# Nanobody variants against a bacterial methyltransferase

The target is a putative methylated DNA-protein cysteine methyltransferase from bacteria, or possibly one domain of it.

Target sequence: MTTSMGEFRSRVLDLVARIPVGRVMTYGQLALLAGSAGNARQVGFIMQGLAESELPWQRVINAQGAISTYKVGFGETQRALLEAEGVSFDESGRCDLTRLQWWPDREDEQPALL

Starting nanobody: QVQLVESGGALVQPGGSLRLSCAASGRTSSIVLIRWYRQAPGKEREWVAYILMSTGTKLYEDSVKGRFTISRDDARNTVYLQMNSLKPEDTAVYYCAALTLEGGGNKTYWGQGTQVTVSS

Predicted complex (target, then binder):
């Protein structure tokens, strides 16, 4: 499945914009849904360009349910935004993806474990 | 909905000190953090320090650690940046910004900027 970089970027931005308050998506999930499975690294690059934007970039995390932006100086910002949305992190810095991961194409996600 | 008013920028000699103030008004309870940025001539704007409203946690960019201190006075809705041991490299326009969470997205409110010049 081949998507131009401009189309891929646009699809990633559209997906990120749609993530509901208090829900998250992973980099790999975004890559898959934007049409380039396995391209999580490129999603990470796109997300770095969104820091300080009004898009809800904070709602994108790694596959372990953890924040990966500490290296670029926005990890504490991301955590503060997610906590303000009601997301909790355990002692290892991980949130519960089984409750929080959002899948936009599912007609009815059964009530998340709140 | 949030207004920020900055003050304290001045011309100082190397090794001197300044305290910048960022007074917040409006819906201040929606503020997640307040961050100081600076922008030197010909350079991209960079963050300097920020303080999380929920925990009071303070974070600093490496080039200012040990020299700058961010603090807040909740009674006055004011955040301060105490800048010590100033260097010519610290010359920049300093901005404060309030990051709020509104609806489904982020919103950043900016102050007007205040000039800090470190020069003999």
């Amino acid at each position: 499945m081949t998507t131009s970089m401009g189309e891929f970027r646009s699809r990633v931005l559209d997906l990120v914009a749609r993530i509901p308050v208090g829900r998250v998506m992973t980099y790999g999930q975004l890559a898959l849904l934007a049409g380039s499975a396995g391209n999580a690294r490129q999603v990470g690059f796109i997300m770095q360009g969104l820091a300080e934007s009004e898009l809800p970039w904070q709602r994108v995390i790694n596959a372990q349910g953890a924040i990966s932006t500490y290296k670029v100086g926005f990890g504490e910002t991301q955590r503060a935004l997610l906590e303000a949305e009601g997301v909790s992190f355990d002692e290892s810095g991980r949130c519960d993806l089984t409750r929080l991961q959002w899948w936009p194409d599912r007609e009815d996600e059964q009530p998340a474990l709140l | 909905q949030v207004q920020l008013v900055e003050s304290g920028g001045a011309l100082v000699q190397p090794g001197g000190s300044l305290r910048l103030s960022c007074a917040a008004s409006g819906r201040t309870s929606s503020i997640v953090l307040i961050r100081w940025y600076r922008q030197a001539p010909g350079k991209e704007r960079e963050w300097v320090a920020y303080i999380l409203m929920s925990t009071g946690t303070k974070l600093y960019e490496d080039s200012v650690k040990g020299r700058f201190t961010i603090s807040r006075d909740d009674a006055r809705n004011t955040v301060y940046l105490q800048m010590n041991s100033l260097k010519p490299e610290d010359t920049a326009v300093y901005y404060c910004a309030a990051l709020t969470l509104e609806g489904g997205g982020n919103k950043t409110y900016w102050g007007q900027g205040t000039q800090v010049t470190v020069s003999s």

The site on the target includes a loop spanning E52 to R59 and a helical stretch from E76 to E85. Numbering is sequential along each chain rather than following an antibody scheme.

All structures and binding outcomes here are computed predictions, and none comes from an experiment. Each mutant is made from and compared with the working design, the best so far. Replacements are always in the nanobody.

## CDR3 and the target loop

Nanobody R35 rests on target F74 and hydrogen-bonds to T77, while the G104 backbone bonds to target R59. What do R35→P and G104→S do? They are predicted to impair binding severely, and no reliable complex emerges. Proline may distort its strand, and serine may restrict a turn that needs glycine.

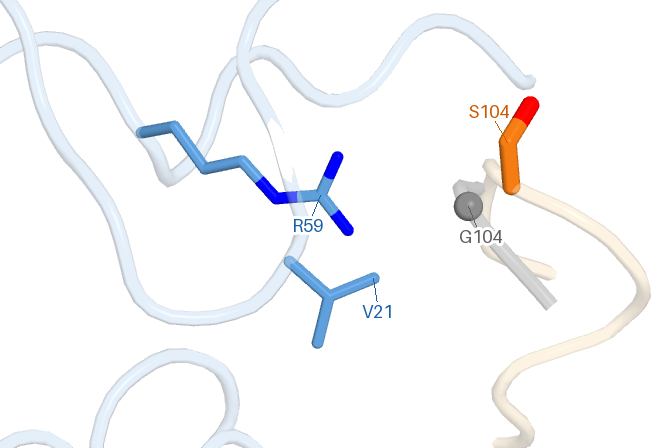
G104→S is shown near target V21 and R59, with old side chains gray, new ones orange and target residues blue. In every panel, a dashed line is a polar contact in that particular model; only those that persist from model to model count as bonds in the text.

What about L101→Y with N106→K? L101 lies against target A84 and E85, and N106 hydrogen-bonds to target E54, L55 and Q58. The pair is expected to reduce affinity sharply, leaving the binding geometry uncertain. Lysine probably cannot reproduce the bonds of asparagine's compact amide, though tyrosine's bulk may also matter.

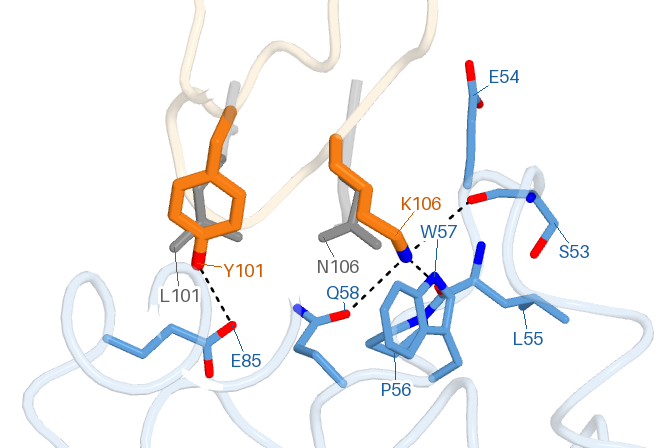
N106→K and L101→Y appear with target S53 to Q58 and E85.

How does N106→L fare alongside L33→N, which replaces a leucine touching target T77? Predicted binding is greatly impaired, with no dependable placement. Leucine's side chain cannot hydrogen-bond at 106, and asparagine offers less nonpolar surface at 33, so either could contribute.

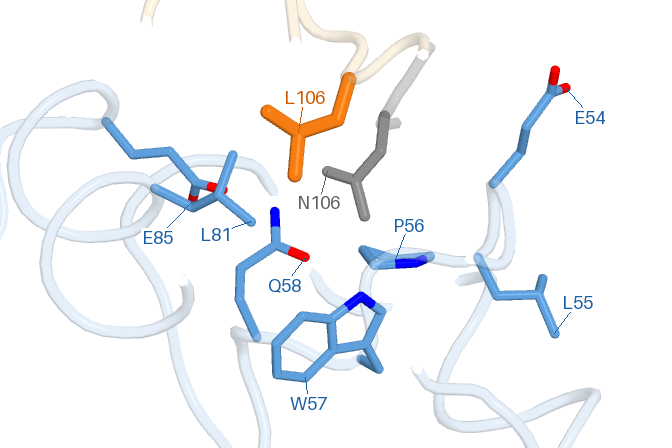
N106→L is laid onto the earlier design's pose, near target E54 to Q58, L81 and E85.

What if L101→I, beside the target helix, accompanies G103→K, at a glycine that only grazes target V21? Expected affinity falls steeply. The complex is too uncertain to show why, although losing glycine might reshape CDR3.

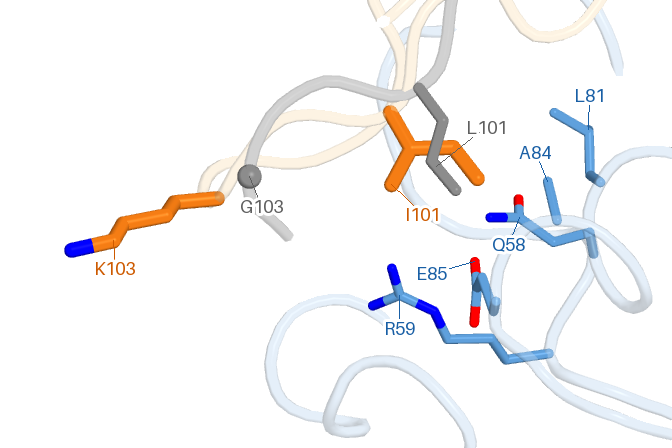
L101→I and G103→K appear with target Q58, R59, L81, A84 and E85.

Nanobody L59 leans on target E76. What follows from L59→Q with G104→D, at the backbone contact to target R59? This mutant is predicted to impair binding heavily and yields no trustworthy arrangement. Aspartate could in principle pair with arginine, but glycine's flexibility may matter more, as may the leucine's packing.

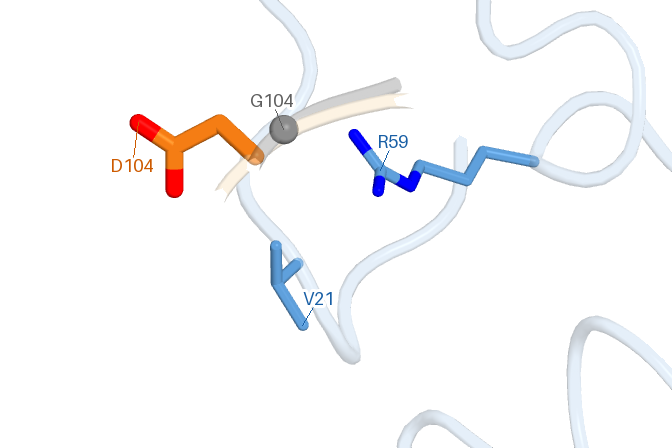
G104→D is shown near target V21 and R59.

## The surface around target T77

What happens with R35→K and L59→F, where the old residues touch target F74, T77 and E76? They are expected to reduce affinity, and the new contacts cannot be assigned. Lysine keeps the charge but lacks arginine's flat hydrogen-bonding group, while phenylalanine may be too bulky.

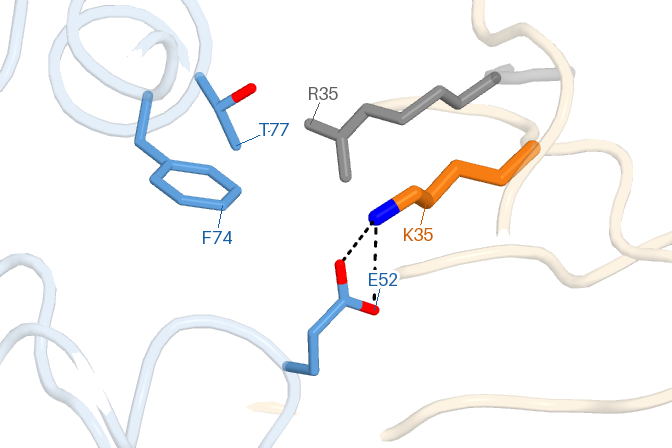
R35→K appears with target E52, F74 and T77.

Nanobody Y50 touches target E76 and hydrogen-bonds to G73 and T77. How do Y50→T and N106→Q, at the target loop, perform? They are predicted to impair binding greatly, without a credible complex. Reach may be the issue, since threonine is much shorter than tyrosine and glutamine holds its amide farther out than asparagine.

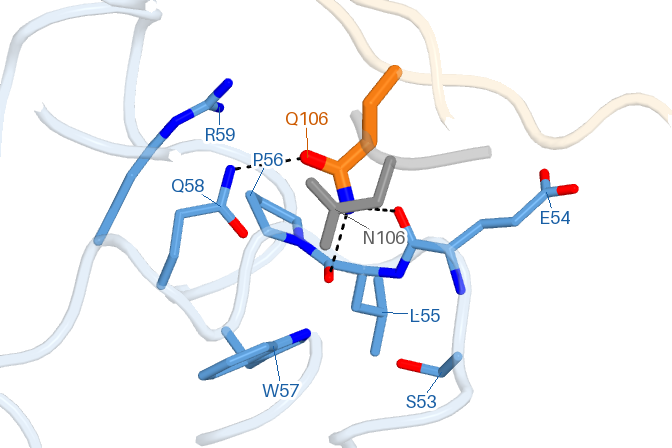
N106→Q is shown beside target S53 to R59.

## Along CDR3 and its flanks

Nanobody G105 only brushes target E54 and R59. What comes of G105→F with L101→I, at the contact to target A84 and E85? The pair is expected to enhance affinity greatly, and both replacements enter the working design.

F105 settles against target A17, E54, L55 and P56, and I101 against L81 and E85, although nanobody Y37 and Y50 lose some packing. The ring plausibly covers a largely nonpolar patch that glycine leaves open, but neither replacement is tested alone.

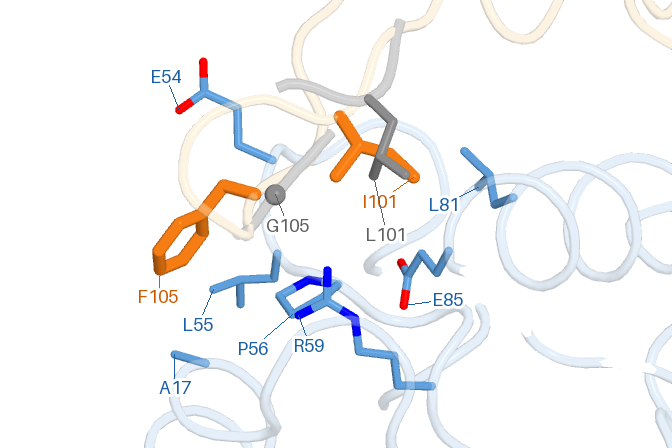
L101→I and G105→F appear with target A17, E54 to P56, R59, L81 and E85.

Nanobody L99 touches target L81, and G104 still bonds to target R59. What do L99→F and G104→S bring? Predicted binding is severely impaired, and placement becomes unreliable. Serine again accompanies a loss, which suggests that position 104 needs glycine, though the ring could also crowd the interface.

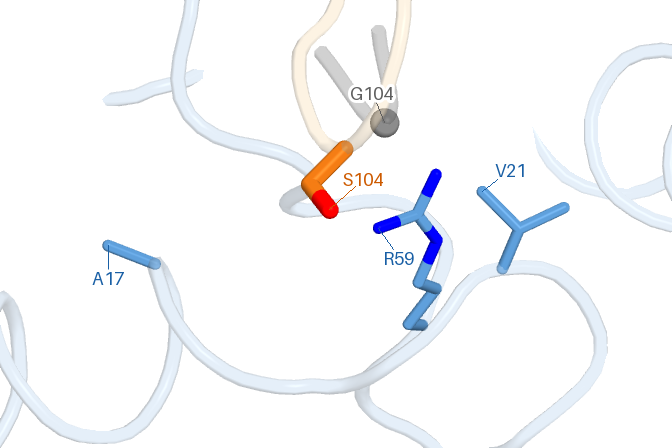
G104→S is shown near target A17, V21 and R59.

And G104→F with R35→S, which replaces a hydrogen-bond partner of target T77? These are expected to reduce affinity sharply, with no clear bound arrangement. Serine is probably too short to reach the threonine, and phenylalanine may strain the CDR3 turn.

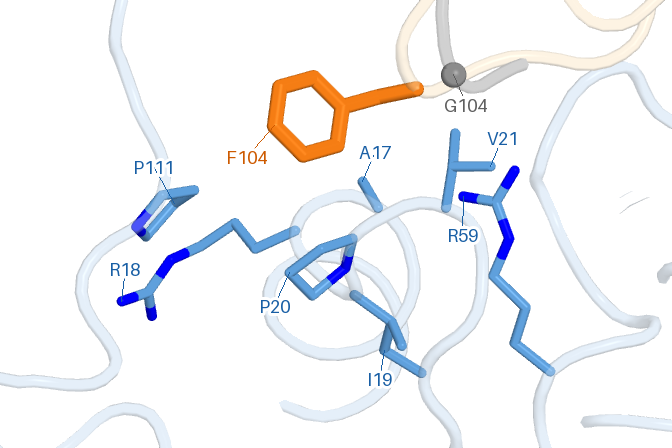
G104→F appears with target A17 to V21, R59 and P111.

What results from L33→S, at the contact with target T77, and N106→T, at the target loop? The prediction is greatly impaired binding and an unresolved interface. Serine offers less packing surface, and threonine, though polar, probably cannot match asparagine's geometry.

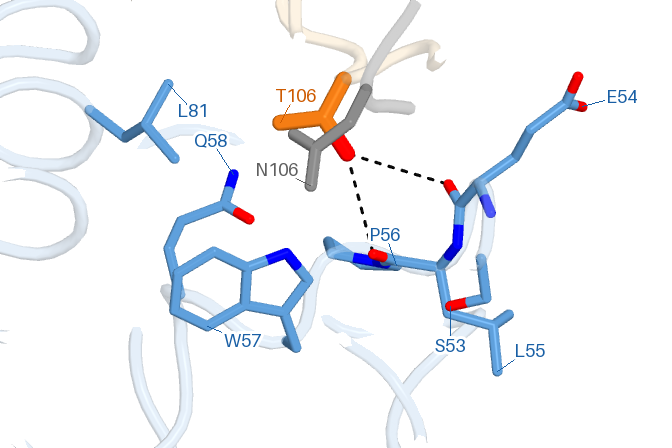
N106→T is shown with target S53 to Q58 and L81.

Nanobody L52 sits on target A80, and F105 on the patch around target P56. How do L52→Y and F105→K compare? Expected affinity is much reduced. Y52 contacts target E76, T77 and A80 and bonds to the T77 backbone, but nanobody R35 loses its bond to that threonine. K105 merely skims target E54. The uncovered patch and the lost bond may both contribute.

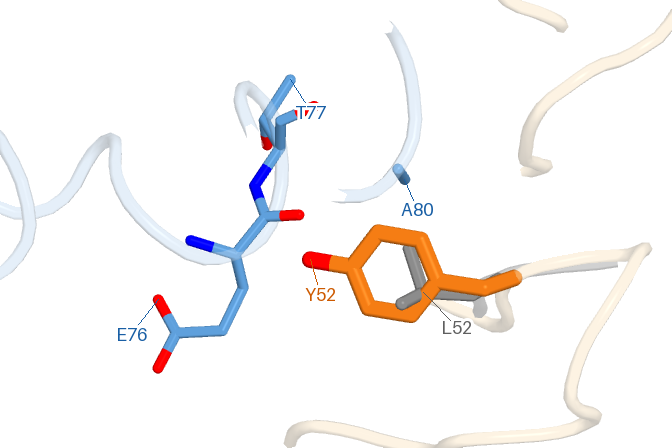
L52→Y appears with target E76, T77 and A80.

What about L99→K and T100→L, where L99 touches target L81 and T100 has no lasting contact? They are predicted to improve binding, and both join the working design.

K99 forms a salt bridge with target E52, which also gains a bridge from nanobody R35 and packing from Y37. Added positive charge beside this glutamate is a likely explanation. L100 makes no steady contact but could help indirectly.

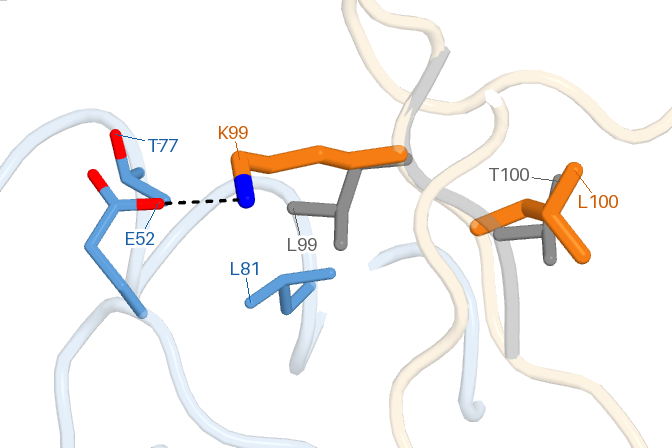
L99→K and T100→L are shown with target E52, T77 and L81.

## CDR1, CDR2 and the target helix

Neither T28 nor T55 of the nanobody holds a contact with the target. What do T28→I and T55→S change? Predicted binding is essentially unaltered, so the working design stays. The new residues also lack steady contacts, which probably explains the indifference.

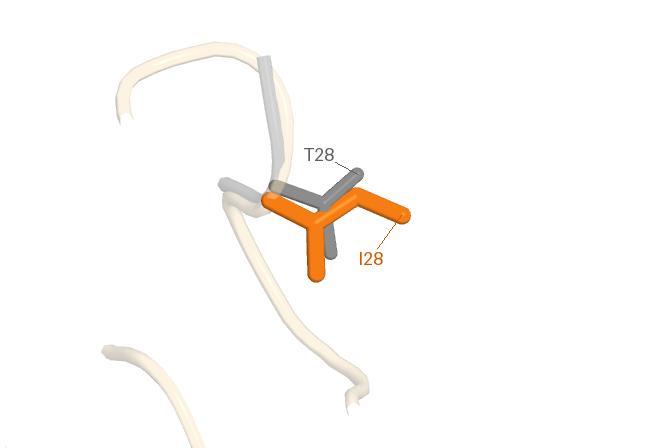
T28→I is shown with no target residue close enough to draw.

What if L52→Y and L59→N replace the leucines on target A80 and E76? They are expected to reduce affinity greatly. Y52 hydrogen-bonds to target T77 and N59 to target E76, but nanobody L33 loses its contact with target T77, and Y37 with target E52. The new bonds apparently fail to repay the disruption nearby.

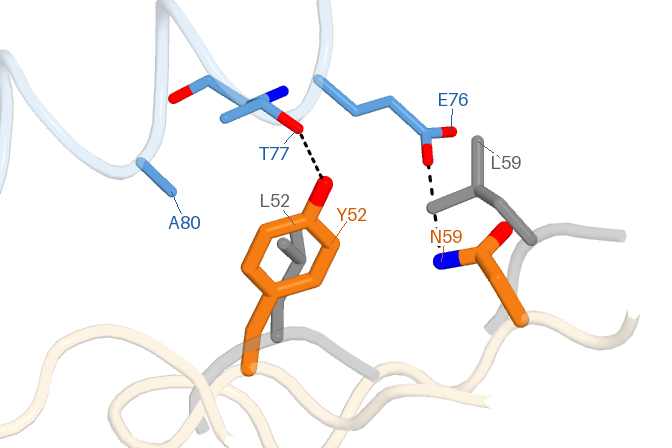
L52→Y and L59→N appear with target E76, T77 and A80.

Nanobody Y50 bonds to target T77, while F105 covers target A17, L55 and P56. How do Y50→Q and F105→D fare? They are predicted to impair binding severely. Q50 keeps the bond, but D105 has no stable partner, and other contacts are gained and lost. Aspartate is probably ill suited to a nonpolar patch beside acidic target E54.

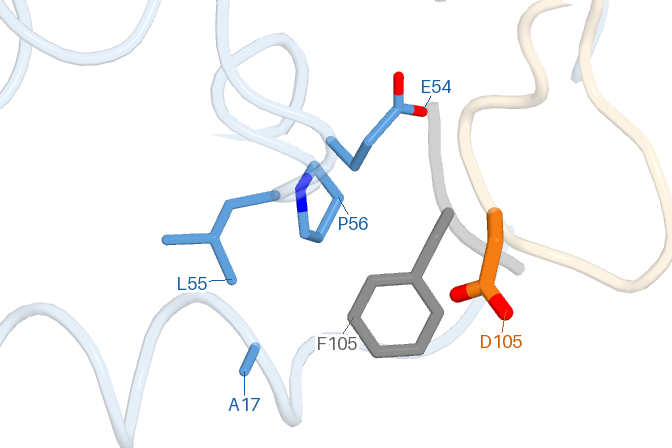
F105→D is shown near target A17, E54, L55 and P56.

What follows from L52→Q, at target A80, and N106→Y, at the hydrogen bonds to the target loop? Expected affinity drops steeply, and no convincing complex forms. Tyrosine may not fit asparagine's space, while glutamine may pack less well than leucine.

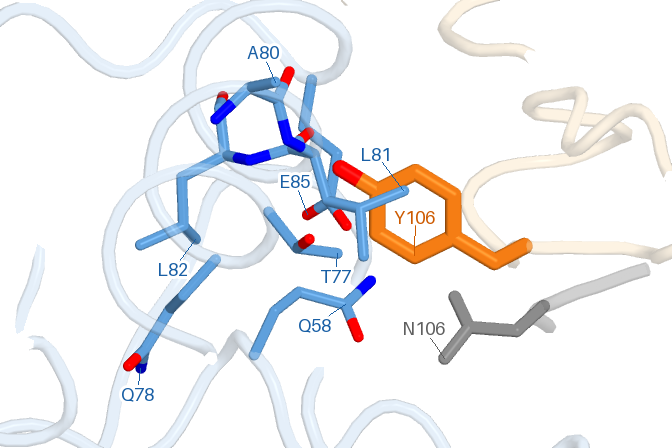
N106→Y is laid onto the earlier design's pose, near target residues including Q58, T77, L81 and E85.

Nanobody V32 nestles against target A80, L81 and A84. What does V32→K do together with F105→L, on the nonpolar patch? The mutant is predicted to impair binding greatly. K32 loses target A80 and L105 only grazes the patch, although nanobody Y50 regains a bond to target G73. Leucine may lack the ring's reach, and lysine may suit the nonpolar helix face poorly.

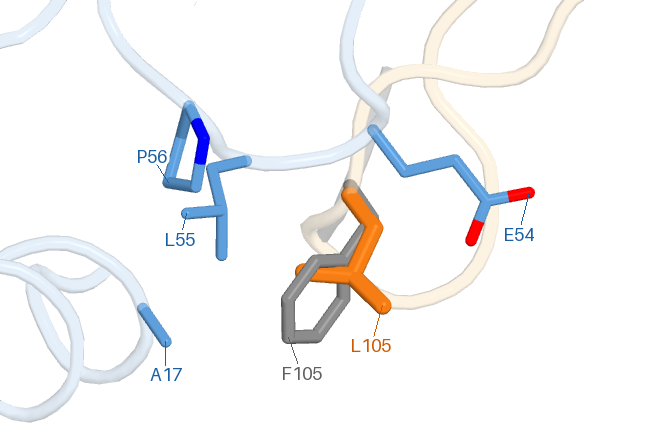
F105→L appears with target A17, E54, L55 and P56.

## The whole interface

The best design carries L99→K, T100→L, L101→I and G105→F. Together they are expected to enhance affinity greatly over the start, and the interface is modelled with confidence.

Final nanobody: QVQLVESGGALVQPGGSLRLSCAASGRTSSIVLIRWYRQAPGKEREWVAYILMSTGTKLYEDSVKGRFTISRDDARNTVYLQMNSLKPEDTAVYYCAAKLIEGGFNKTYWGQGTQVTVSS

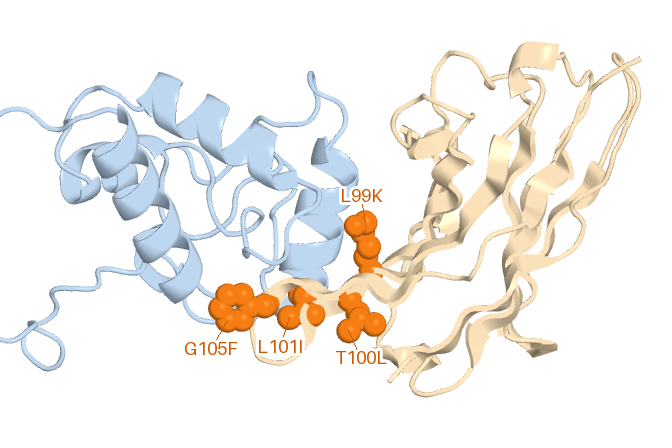
The final complex shows the target in pale blue, the nanobody in pale orange and the changed side chains as orange spheres.

Because replacements come in pairs, preferences at single positions are inferences. In CDR3, the predictions favor G104 for its backbone bond to target R59, a broad nonpolar ring at 105 over target A17, L55 and P56, and N106 for hydrogen bonds to the target loop.

They also favor positive R35 and K99, supported by Y37, around target E52. Along the target helix they favor aliphatic side chains at nanobody positions 32, 33, 52, 59 and 101, with R35 and Y50 bonding to target T77. They argue against replacing G104 or N106, putting a charged or smaller residue at 105, and trading the leucines on the helix for polar or bulkier side chains.